Nanobody mutations against an Acinetobacter Abi family protein

The target is an Abi family protein from Acinetobacter: MLKPYNKKPLSYAKQVHHLQSKGLSIHNVAWAEGILAKYGYYRLSAYWYPYRIRSGNNVLDRFKPGTSFEKIVQLYEFDTELRLQIFGAIEIIETFYERN

The starting nanobody, numbered sequentially like the target: QVQLQESGGGLVQAGGSLRLSCTTSGFISSSSEISWFRQAPGEEREFVGAIIVGTGFTDYADSVKGRFTISRDNAKNTFYLQMNSLKTEDTAVYYCAKLRPDYIGYEPEDYAYWGQGTQVTVSS

Structure prediction before any mutation:
């Protein structure tokens, strides 16, 4: 019998407040919560981490001025679409190679 | 470096109230998150609640929601856990902790700095 898992899930409101506290611009909070629910905080974090302010070897706990959640989502969606196009092309090429 | 020190623990009757303090030394920024955990004997550390410093956003475990409140005194660099309507199952060692900058929280391993803990005992 599995023991009860007593971990509280991270709320989307907390995730938005967390990002805003670091200086990330979020124009539409309700939309941002939906995006976080759809794609996931962890997955999106790979796309906003490079926009953190750097001082020497340190990554500071704030975003570069002008960084917006909307821009990060656009980057994520573009990258995801590009990957899907590339995987589709590779599969077509592999299938063609195997037949010929 | 950040150092955290809990205080205000003690013995209280069920239904009573107690306020814990977490005094911080070192840098606390607006992006910082301070959280409270508790650990009963033989159990793992359990999330109680969190506050995001810059926005004042708070969140709580379901078991304490409506009874516990987290607040901050900016002048003293102190965070409070107000515990009302205490139950015997609230008996534990209570810890305050500071979230690592790149983590999202609620798992004990996400926290870099911990206080030494303060005992809360709720008698029936």
């Amino acid at each position: 019998m599995l023991k009860p898992y007593n971990k509280k899930p991270l709320s989307y409101a907390k995730q938005v407040h967390h990002l805003q506290s670091k200086g990330l611009s979020i124009h539409n909070v309700a939309w941002a919560e939906g995006i976080l629910a759809k794609y996931g905080y962890y997955r999106l974090s790979a796309y906003w981490y490079p926009y953190r302010i750097r001082s020497g070897n340190n990554v500071l706990d704030r975003f570069k001025p002008g960084t917006s959640f909307e821009k990060i989502v656009q980057l994520y969606e573009f990258d995801t679409e590009l990957r899907l196009q590339i995987f589709g092309a590779i599969e077509i090429i592999e299938t063609f190679y195997e037949r010929n | 470096q950040v150092q955290l020190q809990e205080s205000g623990g003690g013995l209280v009757q069920a239904g009573g109230s107690l306020r814990l303090s977490c005094t911080t030394s070192g840098f606390i920024s607006s992006s910082s998150e301070i959280s409270w955990f508790r650990q009963a004997p033989g159990e793992e550390r359990e999330f109680v609640g969190a506050i995001i410093v810059g926005t004042g956003f708070t969140d709580y475990a379901d078991s304490v929601k409506g009874r516990f409140t987290i607040s901050r005194d900016n002048a003293k660099n102190t965070f409070y856990l107000q515990m009302n309507s205490l139950k015997t199952e609230d008996t534990a060692v209570y810890y305050c902790a500071k979230l690592r900058p790149d983590y999202i929280g609620y798992e004990p391993e996400d926290y870099a700095y911990w206080g030494q803990g303060t005992q809360v005992t709720v008698s029936s």

Every structure and outcome here is a computer prediction, and none comes from a laboratory measurement.

Q: What does arginine in place of the binder's Ser30 do?

A: Predicted binding holds level, so the starting design remains the template, the design on which the next variant is built. Ser30, in CDR1, only grazes the target's Ser21 and Arg62. Arginine grazes Ser21 alone and finds no partner for its charge.

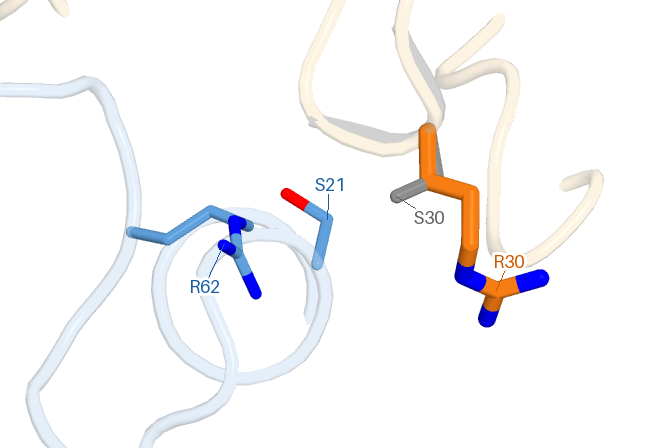
Arginine in place of Ser30 near target Ser21 and Arg62, with the old side chain gray, the new one orange and target residues blue. Each close-up shows one of several predicted models, with close polar atoms joined by dashes; a bond that most other predictions lack is treated as absent in the text.

Q: What about glutamate in place of Ser29, threonine in place of Phe57 and alanine in place of Asp102?

A: The predicted loss is large. In the template, Ser29 brushes target Asp61, Phe57 in CDR2 rests against target Ala13, Lys14 and His17, and Asp102 in CDR3 forms a salt bridge with target Arg52. The variant cannot be placed reliably. Removing the ring and the charge may both hurt, but their effects cannot be separated.

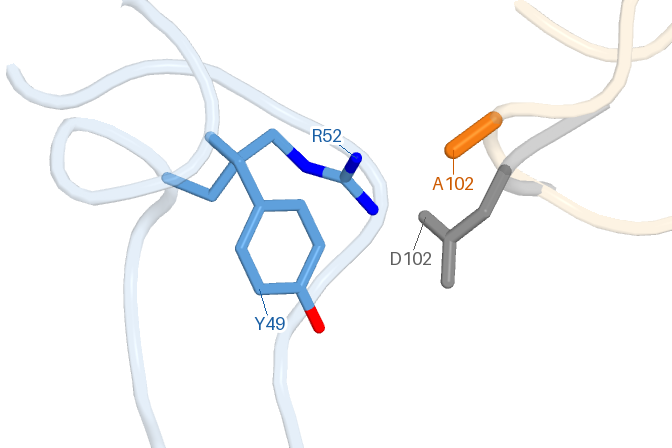
Alanine in place of Asp102, laid onto the template's pose, with target Tyr49 and Arg52.

Q: How does the binder fare with threonine in place of Ser30, methionine in place of Phe57 and asparagine in place of Asp102?

A: It comes out far behind in the prediction, with no dependable pose. Methionine is hydrophobic but has no ring, and asparagine has aspartate's shape without its charge. Either may be a poor substitute here, while Ser30 has little contact to lose.

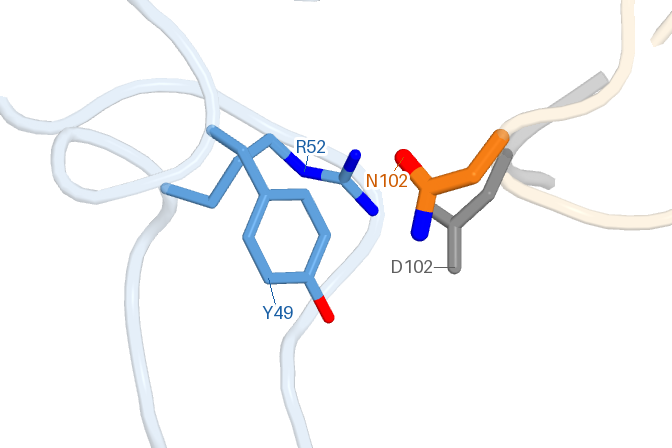
Asparagine in place of Asp102, laid onto the template's pose, with target Tyr49 and Arg52.

Q: And aspartate in place of Ser30 alone?

A: The prediction is essentially unchanged, and the template stays. Aspartate only skims target Ser21. Elsewhere, target Lys8 loses both its salt bridge with binder Asp59 and its unfavorable closeness to binder Lys65. Position 30 seems to tolerate either charge.

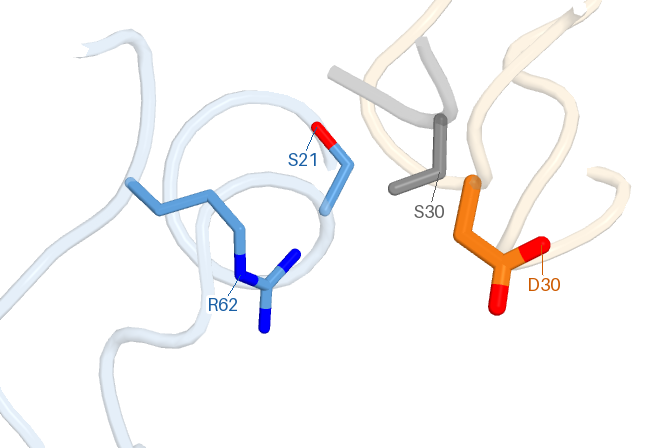
Aspartate in place of Ser30, with target Ser21 and Arg62.

Q: What follows from phenylalanine in place of Ile52 and tyrosine in place of Phe57?

A: A predicted loss follows. The original CDR2 residues lie together on a target helix, Ile52 against its Lys14, His17 and His18. Both replacements add bulk, but with no trustworthy pose, the contacts do not explain the result.

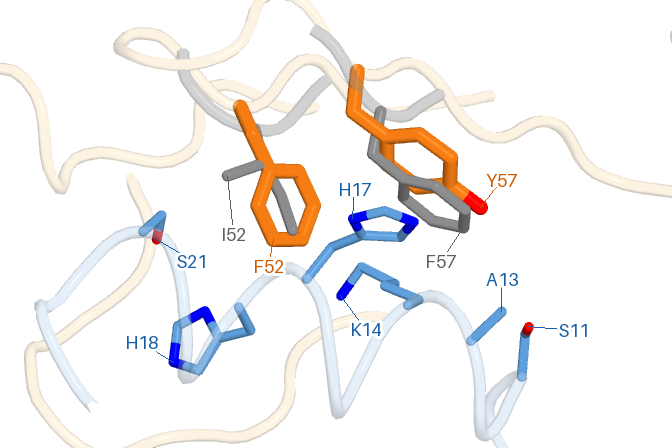
Phenylalanine in place of Ile52 and tyrosine in place of Phe57, with target Ala13, Lys14, His17 and His18.

Q: What about glutamine in place of Ile52 with leucine in place of Asp59?

A: This variant falls behind in the prediction, and its placement is uncertain. Glutamine puts a polar amide where isoleucine offers hydrophobic packing, and leucine cannot make Asp59's salt bridge with target Lys8.

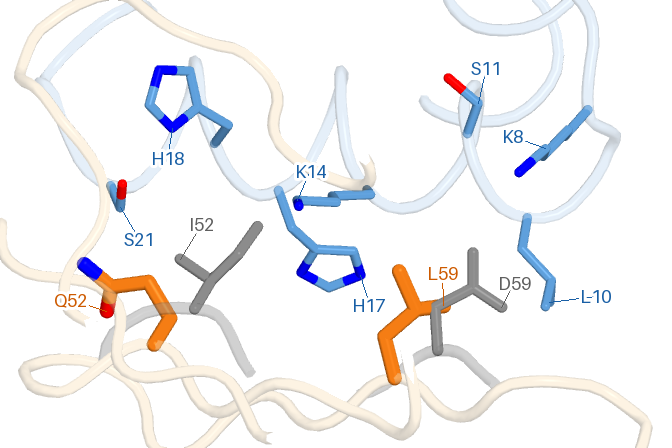
Glutamine in place of Ile52 and leucine in place of Asp59, with target Lys8, Lys14, His17 and His18.

Q: What does glutamine in place of Ile52 do by itself?

A: It too brings a predicted loss, again without a reliable pose. This mutation is therefore costly even with Asp59 intact, suggesting that the target helix prefers a hydrophobic partner at binder position 52.

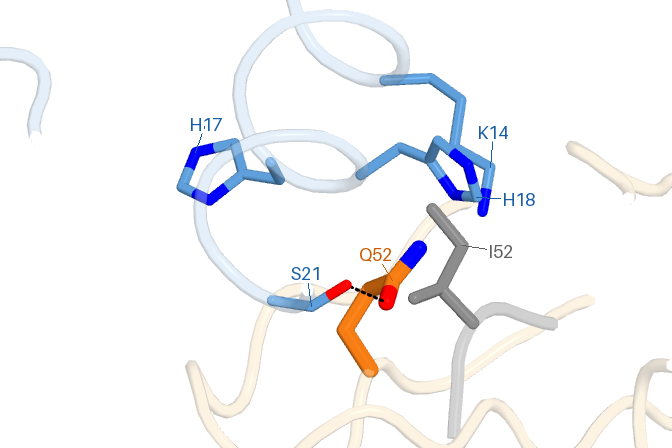
Glutamine in place of Ile52, with target Lys14, His17, His18 and Ser21.

Q: How does CDR3 take glycine in place of Leu99, aspartate in place of Pro101 and glutamate in place of Tyr103?

A: The prediction is about even, so the template stands. Leu99 and Tyr103 scarcely reach target His18; glycine makes no lasting contact, and glutamate remains marginal. The new aspartate sits more closely against target Asp61 than proline does, but their like charges may cancel any benefit.

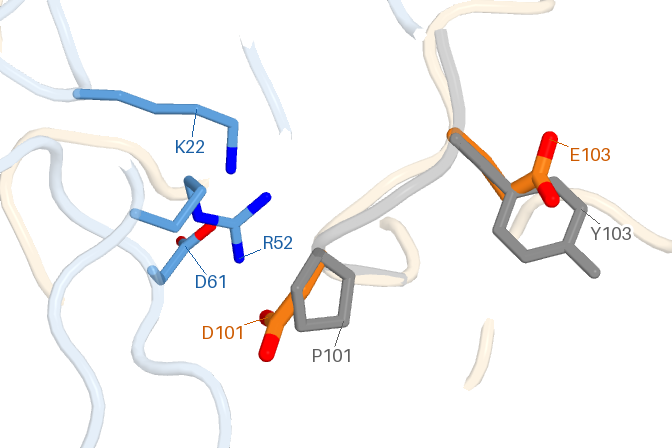
Aspartate in place of Pro101 and glutamate in place of Tyr103, with target Lys22, Arg52 and Asp61.

Q: What happens with aspartate in place of Ser30, asparagine in place of Ser31 and valine in place of Gly105?

A: The result is a predicted loss, with no settled pose. In the template, Ser31 leans on target Lys22 and hydrogen-bonds to target Asp61, while Gly105 brushes target Lys14. Since the aspartate is neutral in effect alone, the larger side chains at 31 and 105 are the likelier causes.

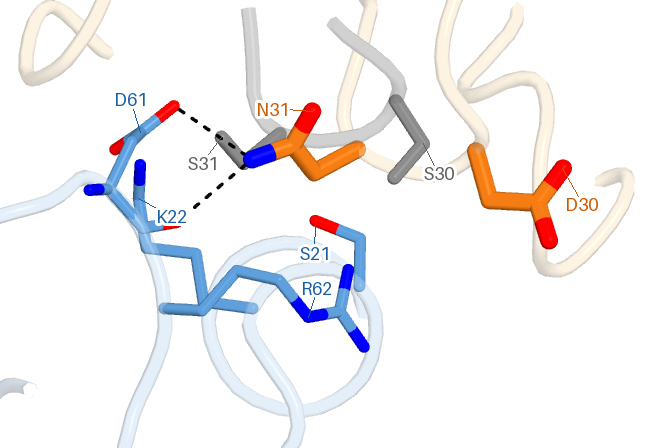
Asparagine in place of Ser31 and aspartate in place of Ser30, with target Ser21, Lys22, Asp61 and Arg62.

Q: And tyrosine in place of Leu99 with valine in place of Ile104?

A: The pair comes out behind in the prediction and gives no dependable structure. Ile104 nestles against target Leu10 and Tyr41, with a backbone hydrogen bond to target Lys14. The shorter valine may fill that space less well, or tyrosine may crowd a position that has little contact.

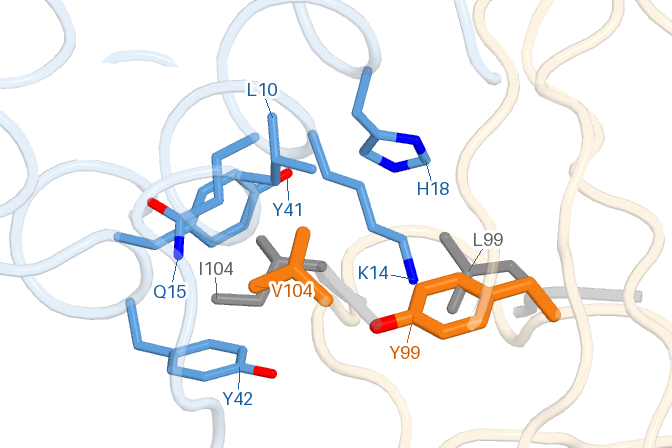
Valine in place of Ile104 and tyrosine in place of Leu99, with target Leu10, Lys14, His18 and Tyr41.

Q: What comes of glycine in place of Ser31, tyrosine in place of Phe57 and tyrosine in place of Glu107?

A: They give a predicted gain, and this variant becomes the template. Gly31 gives up serine's hydrogen bond and makes only light contacts. Tyr57 keeps phenylalanine's packing, and Tyr107 trades a salt bridge with target Lys7 for packing against target Tyr5.

Elsewhere, binder Glu33 gains a hydrogen bond to target His18 and binder Asp102 a salt bridge with target Lys22, although CDR3 loses packing against target Leu10. No single mutation can take the credit.

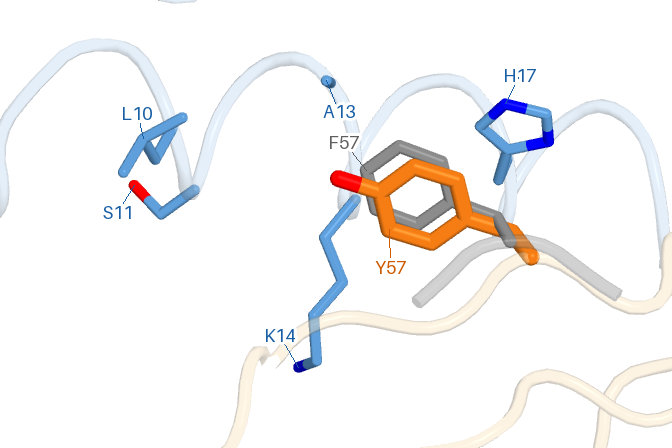
Tyrosine in place of Phe57, with target Ala13, Lys14 and His17.

Q: On this template, what do phenylalanine in place of Ile52 and leucine in place of Gly54 do?

A: The variant comes out ahead in the prediction, and both mutations are carried forward. The binder shifts on the target: Phe52 lies against target His18 and Ser21, leaving Lys14 and His17. Leu54 reaches target Lys22 and Arg62, where glycine only grazes Ser21. Binder Thr55 gains a hydrogen bond to target Ser21, and binder Asp59 replaces Glu33 as the salt-bridge partner of target Lys14, while binder Ser30 and Glu33 each lose a hydrogen bond.

Phe52 with Tyr57 is a predicted loss on the starting design, so the pair's value appears to depend on the surrounding residues and the pose.

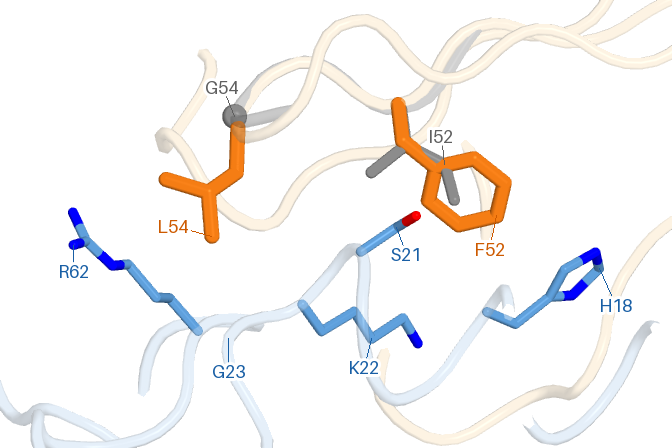
Phenylalanine in place of Ile52 and leucine in place of Gly54, with the earlier binder laid onto the variant's pose beside target His18, Ser21, Lys22 and Arg62.

Q: What about asparagine in place of Phe52 and histidine in place of Tyr106?

A: A large predicted loss results, with no reliable placement. Both original rings rest against target His18, and Tyr106 also hydrogen-bonds to it and meets target Leu10. Smaller, more polar residues probably cover this patch poorly, in keeping with the glutamine result at position 52.

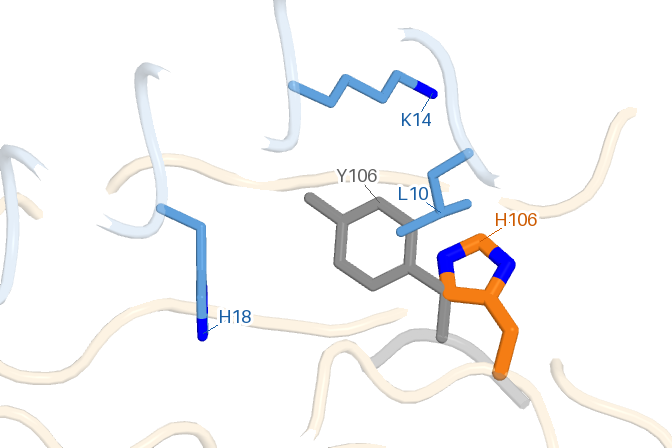
Histidine in place of Tyr106, with target Leu10, Lys14 and His18.

Q: How does phenylalanine in place of Pro101 fare?

A: It earns a predicted gain and joins the template. Proline lies against target Asp61 alone, whereas phenylalanine fits among target Lys22, Arg52, Asp61, Arg62 and Phe63 and has a backbone hydrogen bond with Lys22. The long stems of lysine and arginine make good surfaces for a ring, which may explain why it helps amid so much charge. Binder Ser29 and Gly31 also gain hydrogen bonds to the backbone of target Asp61, though binder Leu54 leaves target Lys22.

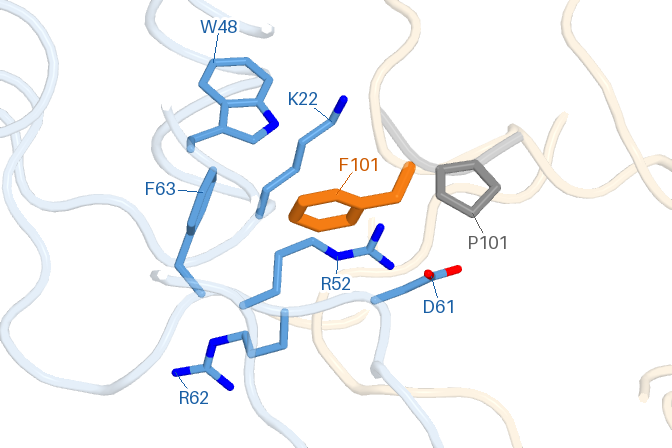
Phenylalanine in place of Pro101, with target Lys22, Trp48, Arg52, Asp61, Arg62 and Phe63.

Q: What happens with tyrosine in place of Ser29, arginine in place of Thr55 and valine in place of Tyr103?

A: The prediction puts this variant far behind, with its pose unresolved. Ser29 and Thr55 hydrogen-bond to target Asp61 and Ser21 respectively, and bulky replacements may not fit. Valine also lacks the ring that Tyr103 sets against target Tyr42. Any of the three could be responsible.

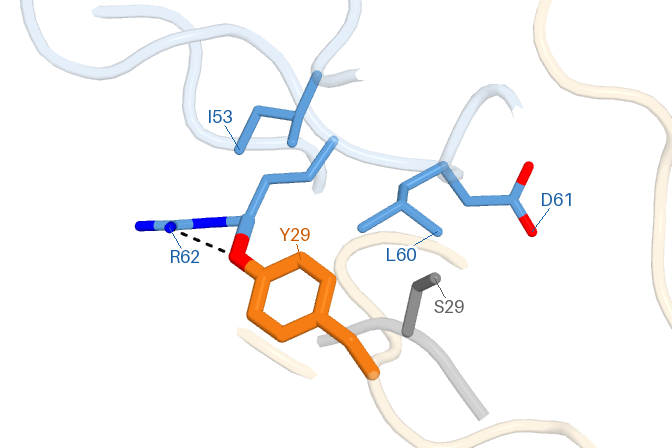
Tyrosine in place of Ser29, with target Ile53, Leu60, Asp61 and Arg62.

Q: What does phenylalanine in place of Tyr57 do?

A: Removing this one hydroxyl causes a large predicted loss. Either ring lies against target His17, and the only contact lost is between binder Phe52 and target Lys22. The contacts do not account for so large an effect.

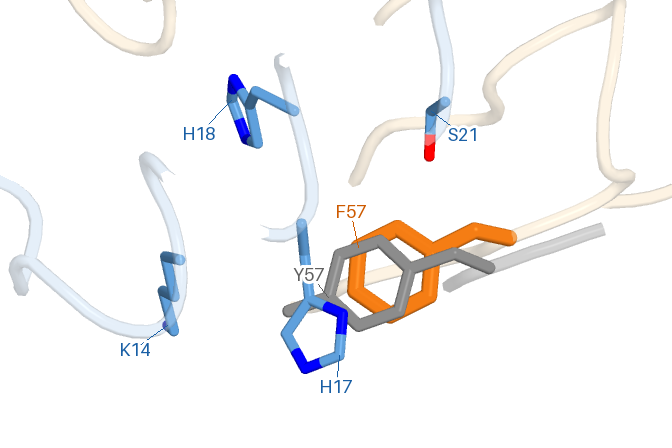
Phenylalanine in place of Tyr57, with target Lys14, His17, His18 and Ser21.

The best design overall carries Gly31, Phe52, Leu54, Tyr57, Phe101 and Tyr107, and comes out far ahead of the start in the prediction, with a confidently modelled interface: QVQLQESGGGLVQAGGSLRLSCTTSGFISSGSEISWFRQAPGEEREFVGAIFVLTGYTDYADSVKGRFTISRDNAKNTFYLQMNSLKTEDTAVYYCAKLRFDYIGYYPEDYAYWGQGTQVTVSS

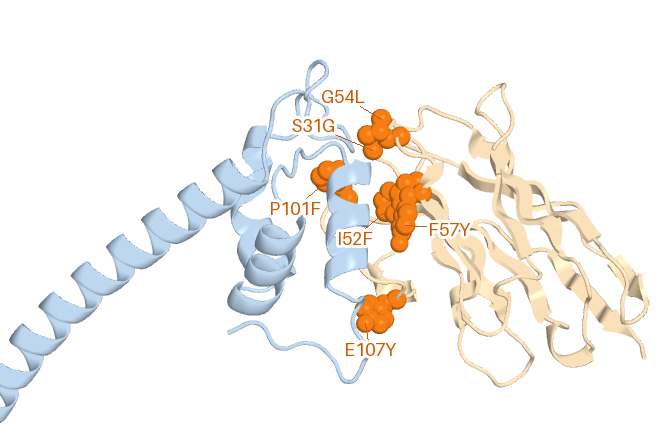
The whole final complex, with the target pale blue, the binder pale orange and side chains that differ from the start as orange spheres.

Q: What does this target want from a binder?

A: The predictions favor aromatic and hydrophobic side chains edged with hydrogen bonds. Single mutations support Phe101, set between target Lys22, Arg52 and the Asp61 to Phe63 loop, and tyrosine over phenylalanine at 57, against target His17. Binder Phe52, Ile104 and Tyr106 cover target His18, and binder Tyr103 and Ile104 meet target Tyr42. Gly31, Leu54 and Tyr107 are favored only as parts of combinations.

Around this core, the modelled binder uses small polar residues at 29 and 55 for hydrogen bonds, Asp102 to bond with target Trp48, and Asp59 and Lys98 to pair with target Lys14 and Asp61. The predictions argue against an amide at 52 and, less certainly because the mutations come in groups, against bulk at 29 and 55, smaller residues at 104 and 106, or replacing Asp102. They also favor retesting a discarded mutation once its neighbors change.